Mutations in a minibinder against the epoxyqueuosine reductase QueH

An aspartate on a helix, with hydrophobic side chains on either side, marked this site on QueH, an epoxyqueuosine reductase from Lactobacillales. The binder was a helical protein of 84 residues. All structures and binding effects described here were computed, and none was measured.

Target sequence: MIDVENILEKMKPNQKINYDWVMQQMVKQWQASDIRPKILMHVCCAPCSTYTLEYLSQWADVTIYFANSNIHPKDEYYRREYVTQKFVHDFNKNTGYSVQFLSAPYEPNEFFKIVHGLEEEPEGGDRCKVCYDFRLDKTAEKAVELGFDYFGSALTISPHKNSQTINTIGIDVQKIYDTQYLPSDLKKNKGYQRSVEMCKDYDIYRQCYCGCIFGAKDQGINLLQIKKDAKAFMSDKDGKEEFPNIRFTFNGKSM

Starting binder: NKKEEILKKIFELLKKKVPEERAKKRLKRLKKEAEKPHITIESLEKARKKLEIMIKGIDKDSPVYKKYQFRIEILKLLEEYKKQ

In silico complex, binder last:
Amino acid sequence: MIDVENILEKMKPNQKINYDWVMQQMVKQWQASDIRPKILMHVCCAPCSTYTLEYLSQWADVTIYFANSNIHPKDEYYRREYVTQKFVHDFNKNTGYSVQFLSAPYEPNEFFKIVHGLEEEPEGGDRCKVCYDFRLDKTAEKAVELGFDYFGSALTISPHKNSQTINTIGIDVQKIYDTQYLPSDLKKNKGYQRSVEMCKDYDIYRQCYCGCIFGAKDQGINLLQIKKDAKAFMSDKDGKEEFPNIRFTFNGKSM
Amino acid sequence: NKKEEILKKIFELLKKKVPEERAKKRLKRLKKEAEKPHITIESLEKARKKLEIMIKGIDKDSPVYKKYQFRIEILKLLEEYKKQ
Repeated sequence: MIDVENILEKMKPNQKINYDWVMQQMVKQWQASDIRPKILMHVCCAPCSTYTLEYLSQWADVTIYFANSNIHPKDEYYRREYVTQKFVHDFNKNTGYSVQFLSAPYEPNEFFKIVHGLEEEPEGGDRCKVCYDFRLDKTAEKAVELGFDYFGSALTISPHKNSQTINTIGIDVQKIYDTQYLPSDLKKNKGYQRSVEMCKDYDIYRQCYCGCIFGAKDQGINLLQIKKDAKAFMSDKDGKEEFPNIRFTFNGKSM
Repeated sequence: NKKEEILKKIFELLKKKVPEERAKKRLKRLKKEAEKPHITIESLEKARKKLEIMIKGIDKDSPVYKKYQFRIEILKLLEEYKKQ
């Protein structure tokens, strides 16, 4: 199985890296070797899952990992979790793929502990870097536990997130785990545009902030209104549409 | 030799977290990673120091502290391994 660092070692130090190109080279090597790897892909939400699944499902067996203890309030976390699960279900139905869905326990106190002292950092600064590491570490740990070939993150779909930063963190995380990081820059090659189109096609709820309380405060987001909207959304789903539980068995075993 | 002693220390740390057969597999992977030419002592030290800063204010009894301290200890031993 090809390692991202085997590709990077041929590049100049401090070179800005086209991680979309690197990912495509890895995909080409899988195809040349007639390999279909198992990938555990962290997602923050349904919108970031859309193009990610459309692209990767062609070449790999993808499992989505919803590990987002940064999201607040709790009601918004459950709304995003529900919408992501529903998207995966609808995507499989429409495409015939068998993308699987896993959710991590919601542990917001762990998030608050790891970002303590960084509350006043600007968006995209050290707080967000710690947040990326926290979520990528959880994903790598789960990937080892369940025997995935790769772990990665769909965070690179966002035009507002630095893909160099996210990929550097993923490469650092892989150094201590028995798994490999799949680099990406999913916003490139019209990936962001495609994600917007897919959100319309699948009628996907689009959030207005990253999910963390500190980002919400900076944007002036009314968290009480978010809580009310999320509760109303979830109440509207109760009893009207059977929500399939796709927290399924992995490799035939209950998760 | 010193490399073998360091690998034994890493193995003992891994056995505290996973069954012995998984610990052997993880050790082989970690050794292979440490031996890559672009993995330098400096790159390992930078990753470790970032984690040390990140956990500085966290309660040592918390699960998140213990998780990241384990990463720090593995990186320290990989730094030693690379120096040999």

The aspartate was target D133. The site also held the acidic D137, E141 and D172, the hydrophobic I114, V130, F134 and I176, and a loop running from Y177 to Q180. Each mutant was made from, and compared with, the best design so far, called the reference, which was initially the starting binder. All mutations were in the binder.

(1) K50L+R71Q. Binder K50, in helix 3, had no steady contact with the target, while R71, in helix 4, formed salt bridges with target D133 and D137 and lay against I176. Predicted binding was weaker, and the mutant could not be placed reliably. Glutamine lacks the charge for those salt bridges, a plausible cause, although the effects of the two mutations could not be separated.

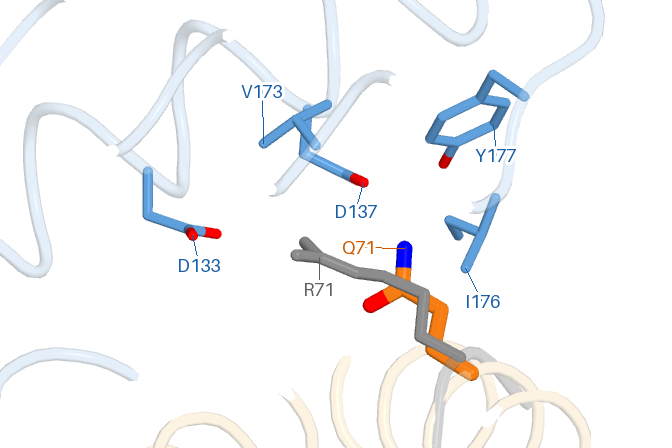
R71Q laid onto the reference pose near target D133, D137 and I176, with the old side chain gray, the new one orange and target residues blue. In every panel, a dashed line is a polar contact in that particular model; the description keeps to bonds found in a majority of the models.

(2) V64D. Binder V64, in helix 4, only grazed target K113, I114 and F134. The calculation disfavored the mutant and gave it no dependable pose. A carboxylate may have been costly to bury beside I114 and F134, even with a lysine nearby.

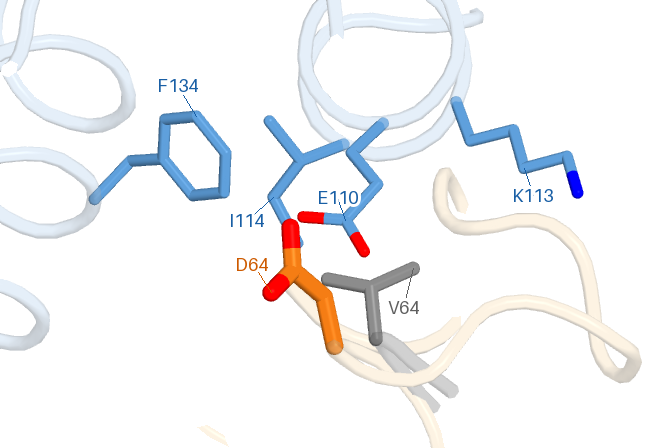
V64D superimposed on the reference pose, with target E110, K113, I114 and F134.

(3) H38G+I55L. The binder loop residue H38 rested on target E9, and I55, in helix 3, brushed I114. This mutant came out behind in the prediction, with its position uncertain. Glycine removes the ring and loosens the backbone, while leucine shifts a branch point; either could have unsettled the fit.

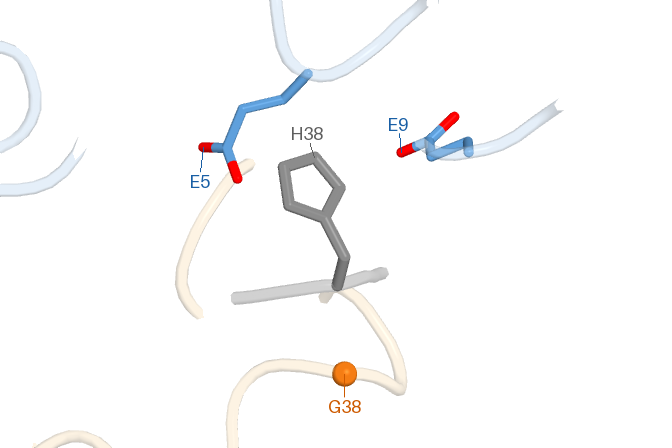
H38G beside target E5 and E9.

(4) L30I+M54E. Binder L30, in helix 2, lightly touched target K175, and M54, in helix 3, packed against I114 and V130. The pair weakened predicted binding, and no trustworthy pose emerged. Glutamate would put a charge on a hydrophobic patch close to the acidic D133, though L30I may also have contributed.

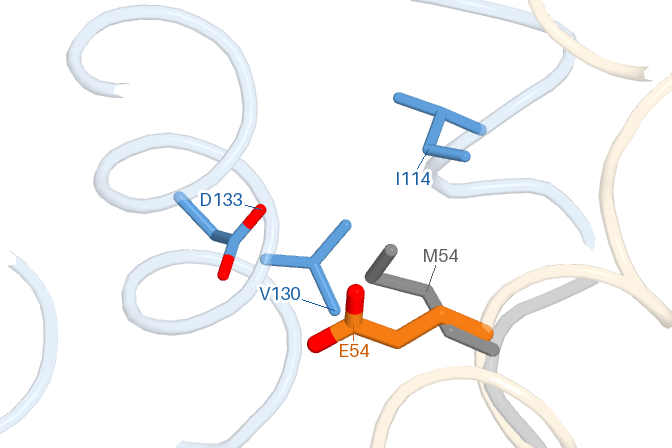
M54E overlaid on the reference pose, facing target I114, V130 and D133.

(5) L30V. This mutation altered only the binder leucine that skimmed target K175. The mutant was disfavored by the calculation, and its placement was unreliable. So light a contact did not explain the result; valine, being shorter and less suited to helices, may have disturbed the binder's own packing.

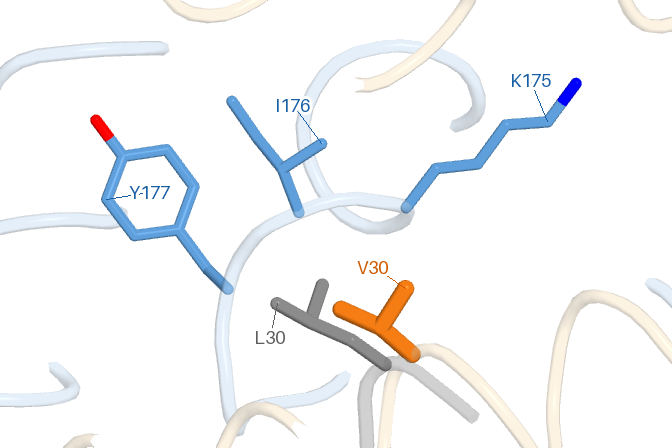
L30V near target K175, I176 and Y177.

(6) K50R. The binder lysine in helix 3 had made no lasting contact with the target. With arginine in its place, predicted binding was much stronger. R50 formed salt bridges with target D133 and D172 and packed against K129, V130, D133 and I169. Since the charge was unchanged, the gain probably came from arginine's longer reach and broad guanidinium group, which could span the two carboxylates. Elsewhere, binder R26 paired with target D178, E33 paired with K175, and K36 hydrogen-bonded to the backbone of E5, while Y68 lost its hydrogen bond to D133. This mutant became the reference.

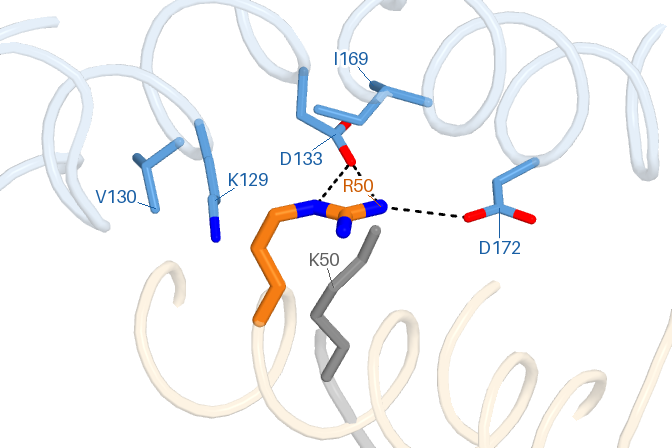
K50R among target K129, V130, D133, I169 and D172.

(7) R71Q. In the new reference, binder R71 bridged target D133 and D137 and lay against V173 and I176. The mutant fell far behind in the prediction and could not be docked with confidence. Made alone, the mutation suggested that a shorter, neutral amide could not serve this acidic pair, even with R50 available to engage D133.

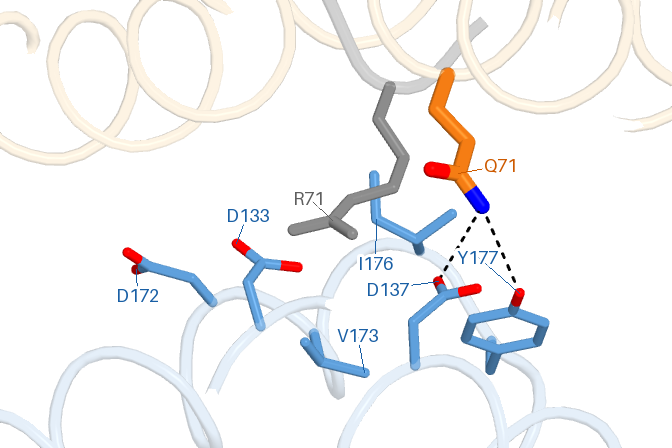
R71Q with target D133, D137, V173 and I176.

(8) R26A+K67H. Binder R26, in helix 2, hydrogen-bonded to the backbone of target I176, packed on I176 and Y177, and formed a salt bridge with D178. K67, in helix 4, lay against D137 and paired with D137 and E141. The calculation strongly disfavored the mutant. A26 made no steady contact, and H67 kept its packing on D137 but exchanged the salt bridges for hydrogen bonds to D137 and Y177. Binder R22 also lost its salt bridge to D178. Both lost coverage of the loop and lost charge pairing probably mattered, in unknown proportion.

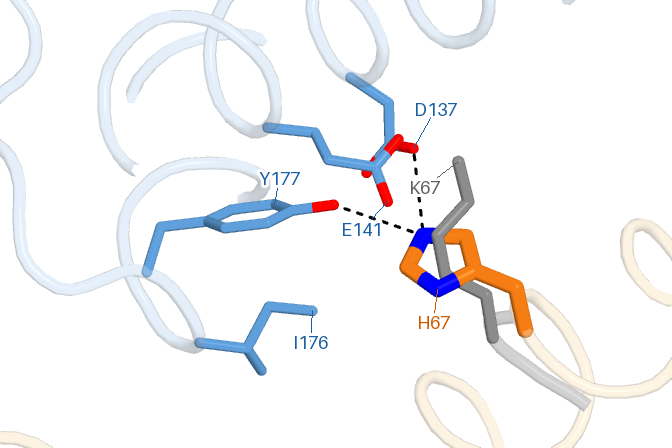
K67H near target D137, E141, I176 and Y177.

(9) R26I+I53L. Binder R26 engaged target I176, Y177 and D178, and I53, in helix 3, rested on L118. The mutant came out ahead in the prediction. I26 gave up arginine's polar bonds but packed against the same residues, while L53 kept L118 and reached D126. Binder R22 gained packing on D178, I58 on K113 and V64 on E110, whereas R29 lost a hydrogen bond to Q180 and H38 left M11. Better nonpolar fit may have outweighed the lost bonds, but neither mutation could be credited alone. Both were carried forward into the reference.

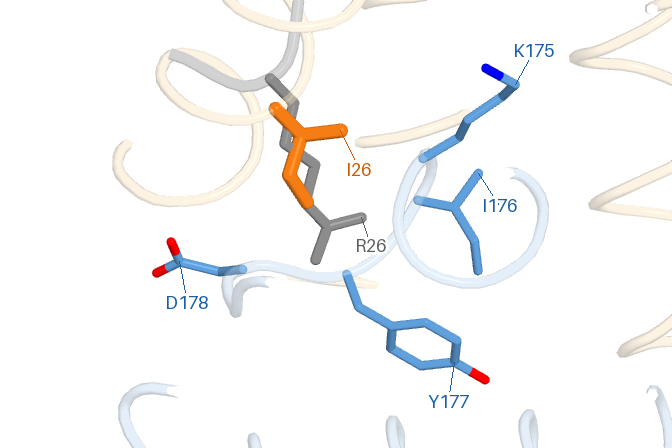
R26I alongside target K175, I176, Y177 and D178.

(10) R50E+K67F. Binder R50 formed salt bridges with target D133 and D172, as K67 did with D137 and E141. Predicted binding was far weaker, with no reliable arrangement of the complex. Glutamate would be expected to repel the aspartates, and phenylalanine offered no charge to the other acidic pair.

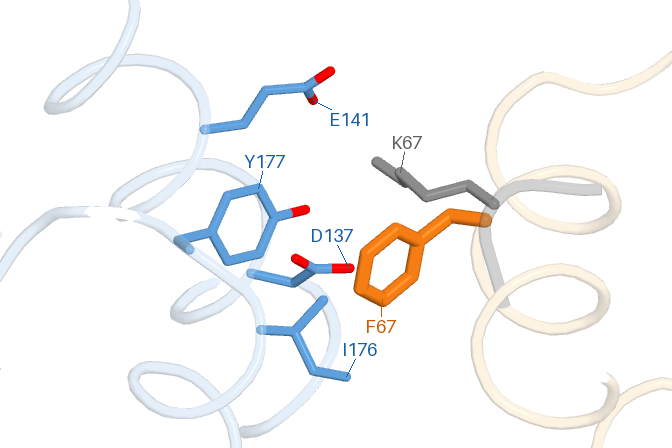
K67F with target D137, E141, I176 and Y177.

(11) L30W+M54W. Binder L30 now packed on target K175, and M54 on I114, V130, D133 and F134. The two tryptophans were heavily disfavored by the calculation. W30 had no steady contact. W54 left I114 and F134, hydrogen-bonded to D126, and lay against D126, K129, V130, D133 and I169. The salt bridges from binder R22 to D178 and from E33 to K175 disappeared. The large rings seemingly did not fit the original spaces, so the new contacts may have reflected displacement.

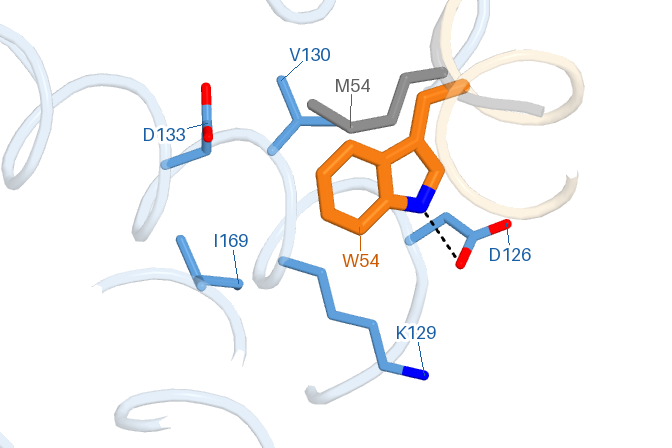
M54W with target D126, K129, V130, D133 and I169, the old binder laid onto the new pose.

(12) I58R+K67D. The binder loop residue I58 packed against target K113 and I114, and K67 paired with D137 and E141. In the prediction this mutant trailed by a wide margin, and its pose was unresolved. Each mutation could have brought like charges together, arginine beside K113 and aspartate beside the acidic pair.

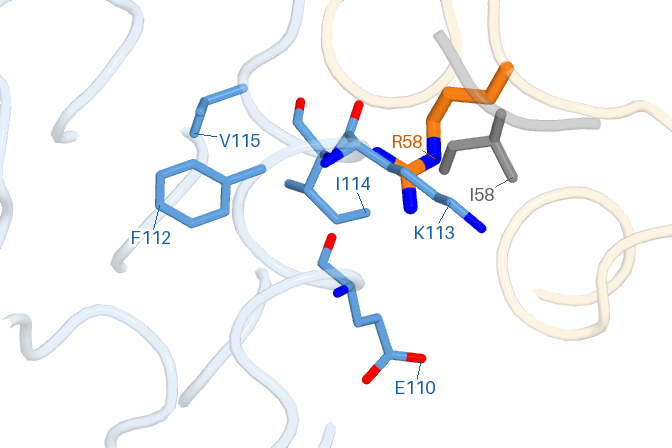
I58R placed on the reference pose near target E110, K113 and I114.

(13) F70Y. Binder F70, in helix 4, lay against target I176. Predicted binding was essentially unchanged. Y70 kept that contact, suggesting that the ring did the packing and the hydroxyl added little. The reference retained phenylalanine.

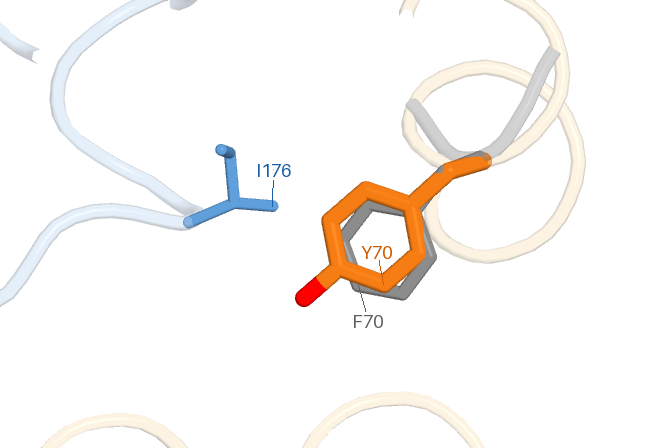
F70Y against target I176.

(14) R22K+R29Y. In binder helix 2, R22 packed on and paired with target D178, while R29 hydrogen-bonded to the backbone of Q174, Y177 and T179. Together the mutations made predicted binding much weaker. K22 held no steady contact, and Y29 merely grazed D3, E5 and Q180. Binder I26 also lost Y177 and D178, and K36 its salt bridge to E9. Arginine can donate hydrogen bonds to several backbone carbonyls at once, which tyrosine cannot, so R29Y may have released the loop, although R22K could have shared the blame.

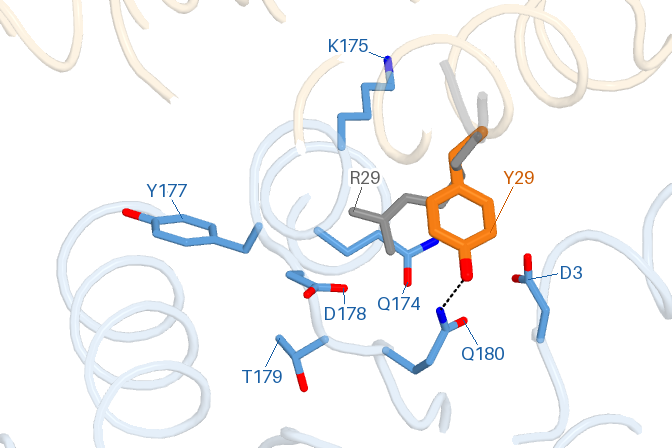
R29Y near target D3, Q174, Y177, T179 and Q180.

(15) H38G+K67Q. Binder H38 hydrogen-bonded to target E5 and packed on L8 and E9, while K67 paired with D137 and E141. The mutant came out far behind in the prediction. G38 lost its hold on the target, and Q67 made only a hydrogen bond to Y177. Binder A47, R50 and M54 lost packing on D172, K129 and F134, respectively, suggesting that the disturbance spread to helix 3.

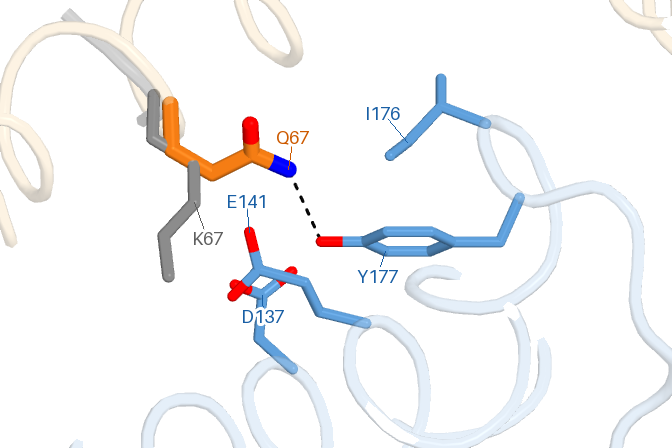
K67Q beside target D137, E141, I176 and Y177.

(16) R50L+K67L. Binder R50 and K67 supplied salt bridges to target D133 and D172 and to D137 and E141, respectively. The calculation disfavored the double leucine mutant by a large margin. L50 still packed on K129, V130 and I169, but L67 only brushed D137, I176 and Y177. Nonpolar contact apparently could not make up for the missing charge pairs.

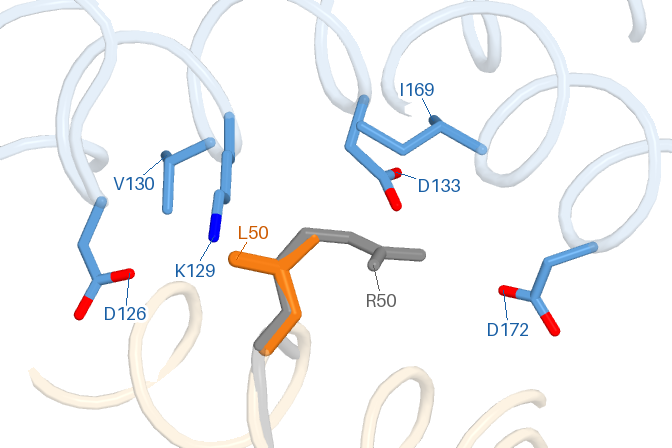
R50L among target K129, V130, D133, I169 and D172.

(17) R50Q. Binder R50 spanned target D133 and D172 and lay along K129, V130 and I169. Glutamine gave weaker predicted binding. It made only glancing contact with D126, K129 and V130, and binder K36 lost its hydrogen bond to the E5 backbone. Together with the comparison against lysine, this single mutation suggested that the position needed both arginine's charge and its shape.

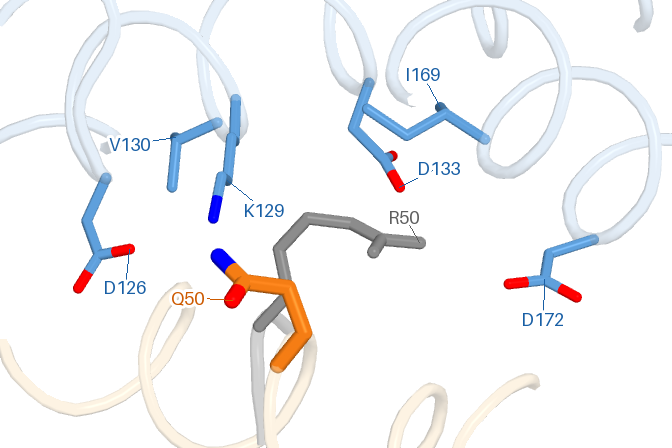
R50Q with target D126, K129, V130, D133 and D172.

(18) L78T. Binder L78, in helix 4, made only marginal contact with target K175. The mutant came out about level with the reference in the prediction. T78 had no steady contact, consistent with a peripheral position that contributed little. The mutation was not kept.

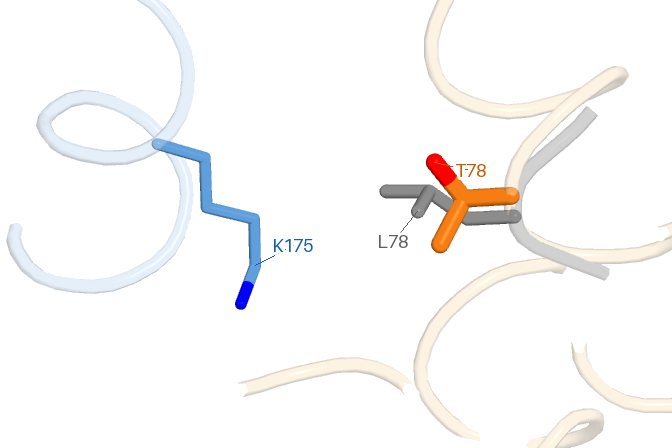
L78T near target K175.

The best design was mutant 9, which carried R26I+K50R+I53L relative to the start. Its predicted binding was much stronger than that of the starting binder, and its interface was modelled with confidence.

Final binder: NKKEEILKKIFELLKKKVPEERAKKILKRLKKEAEKPHITIESLEKARKRLELMIKGIDKDSPVYKKYQFRIEILKLLEEYKKQ

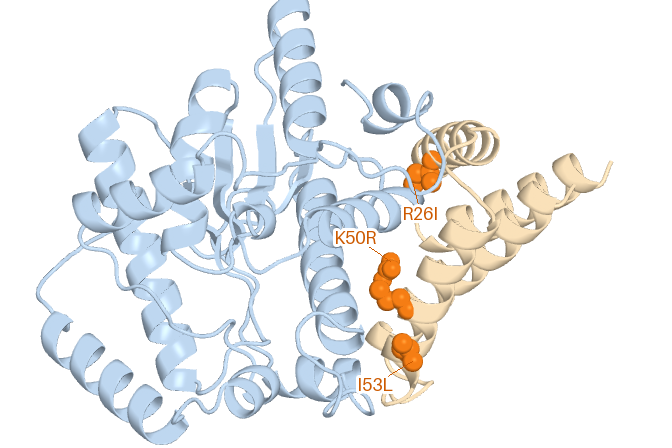
The final complex, with the target pale blue, the binder pale orange and side chains that differ from the start shown as orange spheres.

Above all, the predictions favored arginines at binder positions 50 and 71, converging on target D133 and extending to D172 and D137, respectively. Single mutations supported both. Lysine at 67 covered D137 and E141; every mutant that replaced it was disfavored, although each also carried another mutation.

Around these charges, the favored design used aliphatic side chains at binder positions 26, 30, 53 and 64, with M54 and I58 over target I114, and either phenylalanine or tyrosine at 70 was tolerated against I176. Binder R22 and R29 held the target loop through D178 and the backbone, and H38 covered E5 to E9, though these were mutated only in pairs.

The predictions argued against neutral or acidic side chains facing the acidic cluster, aspartate at 64 and valine at 30. On the less certain evidence of double mutants, they also argued against charges at 54 or 58, tryptophans at 30 and 54, and cutting back 26 or 38 to alanine or glycine.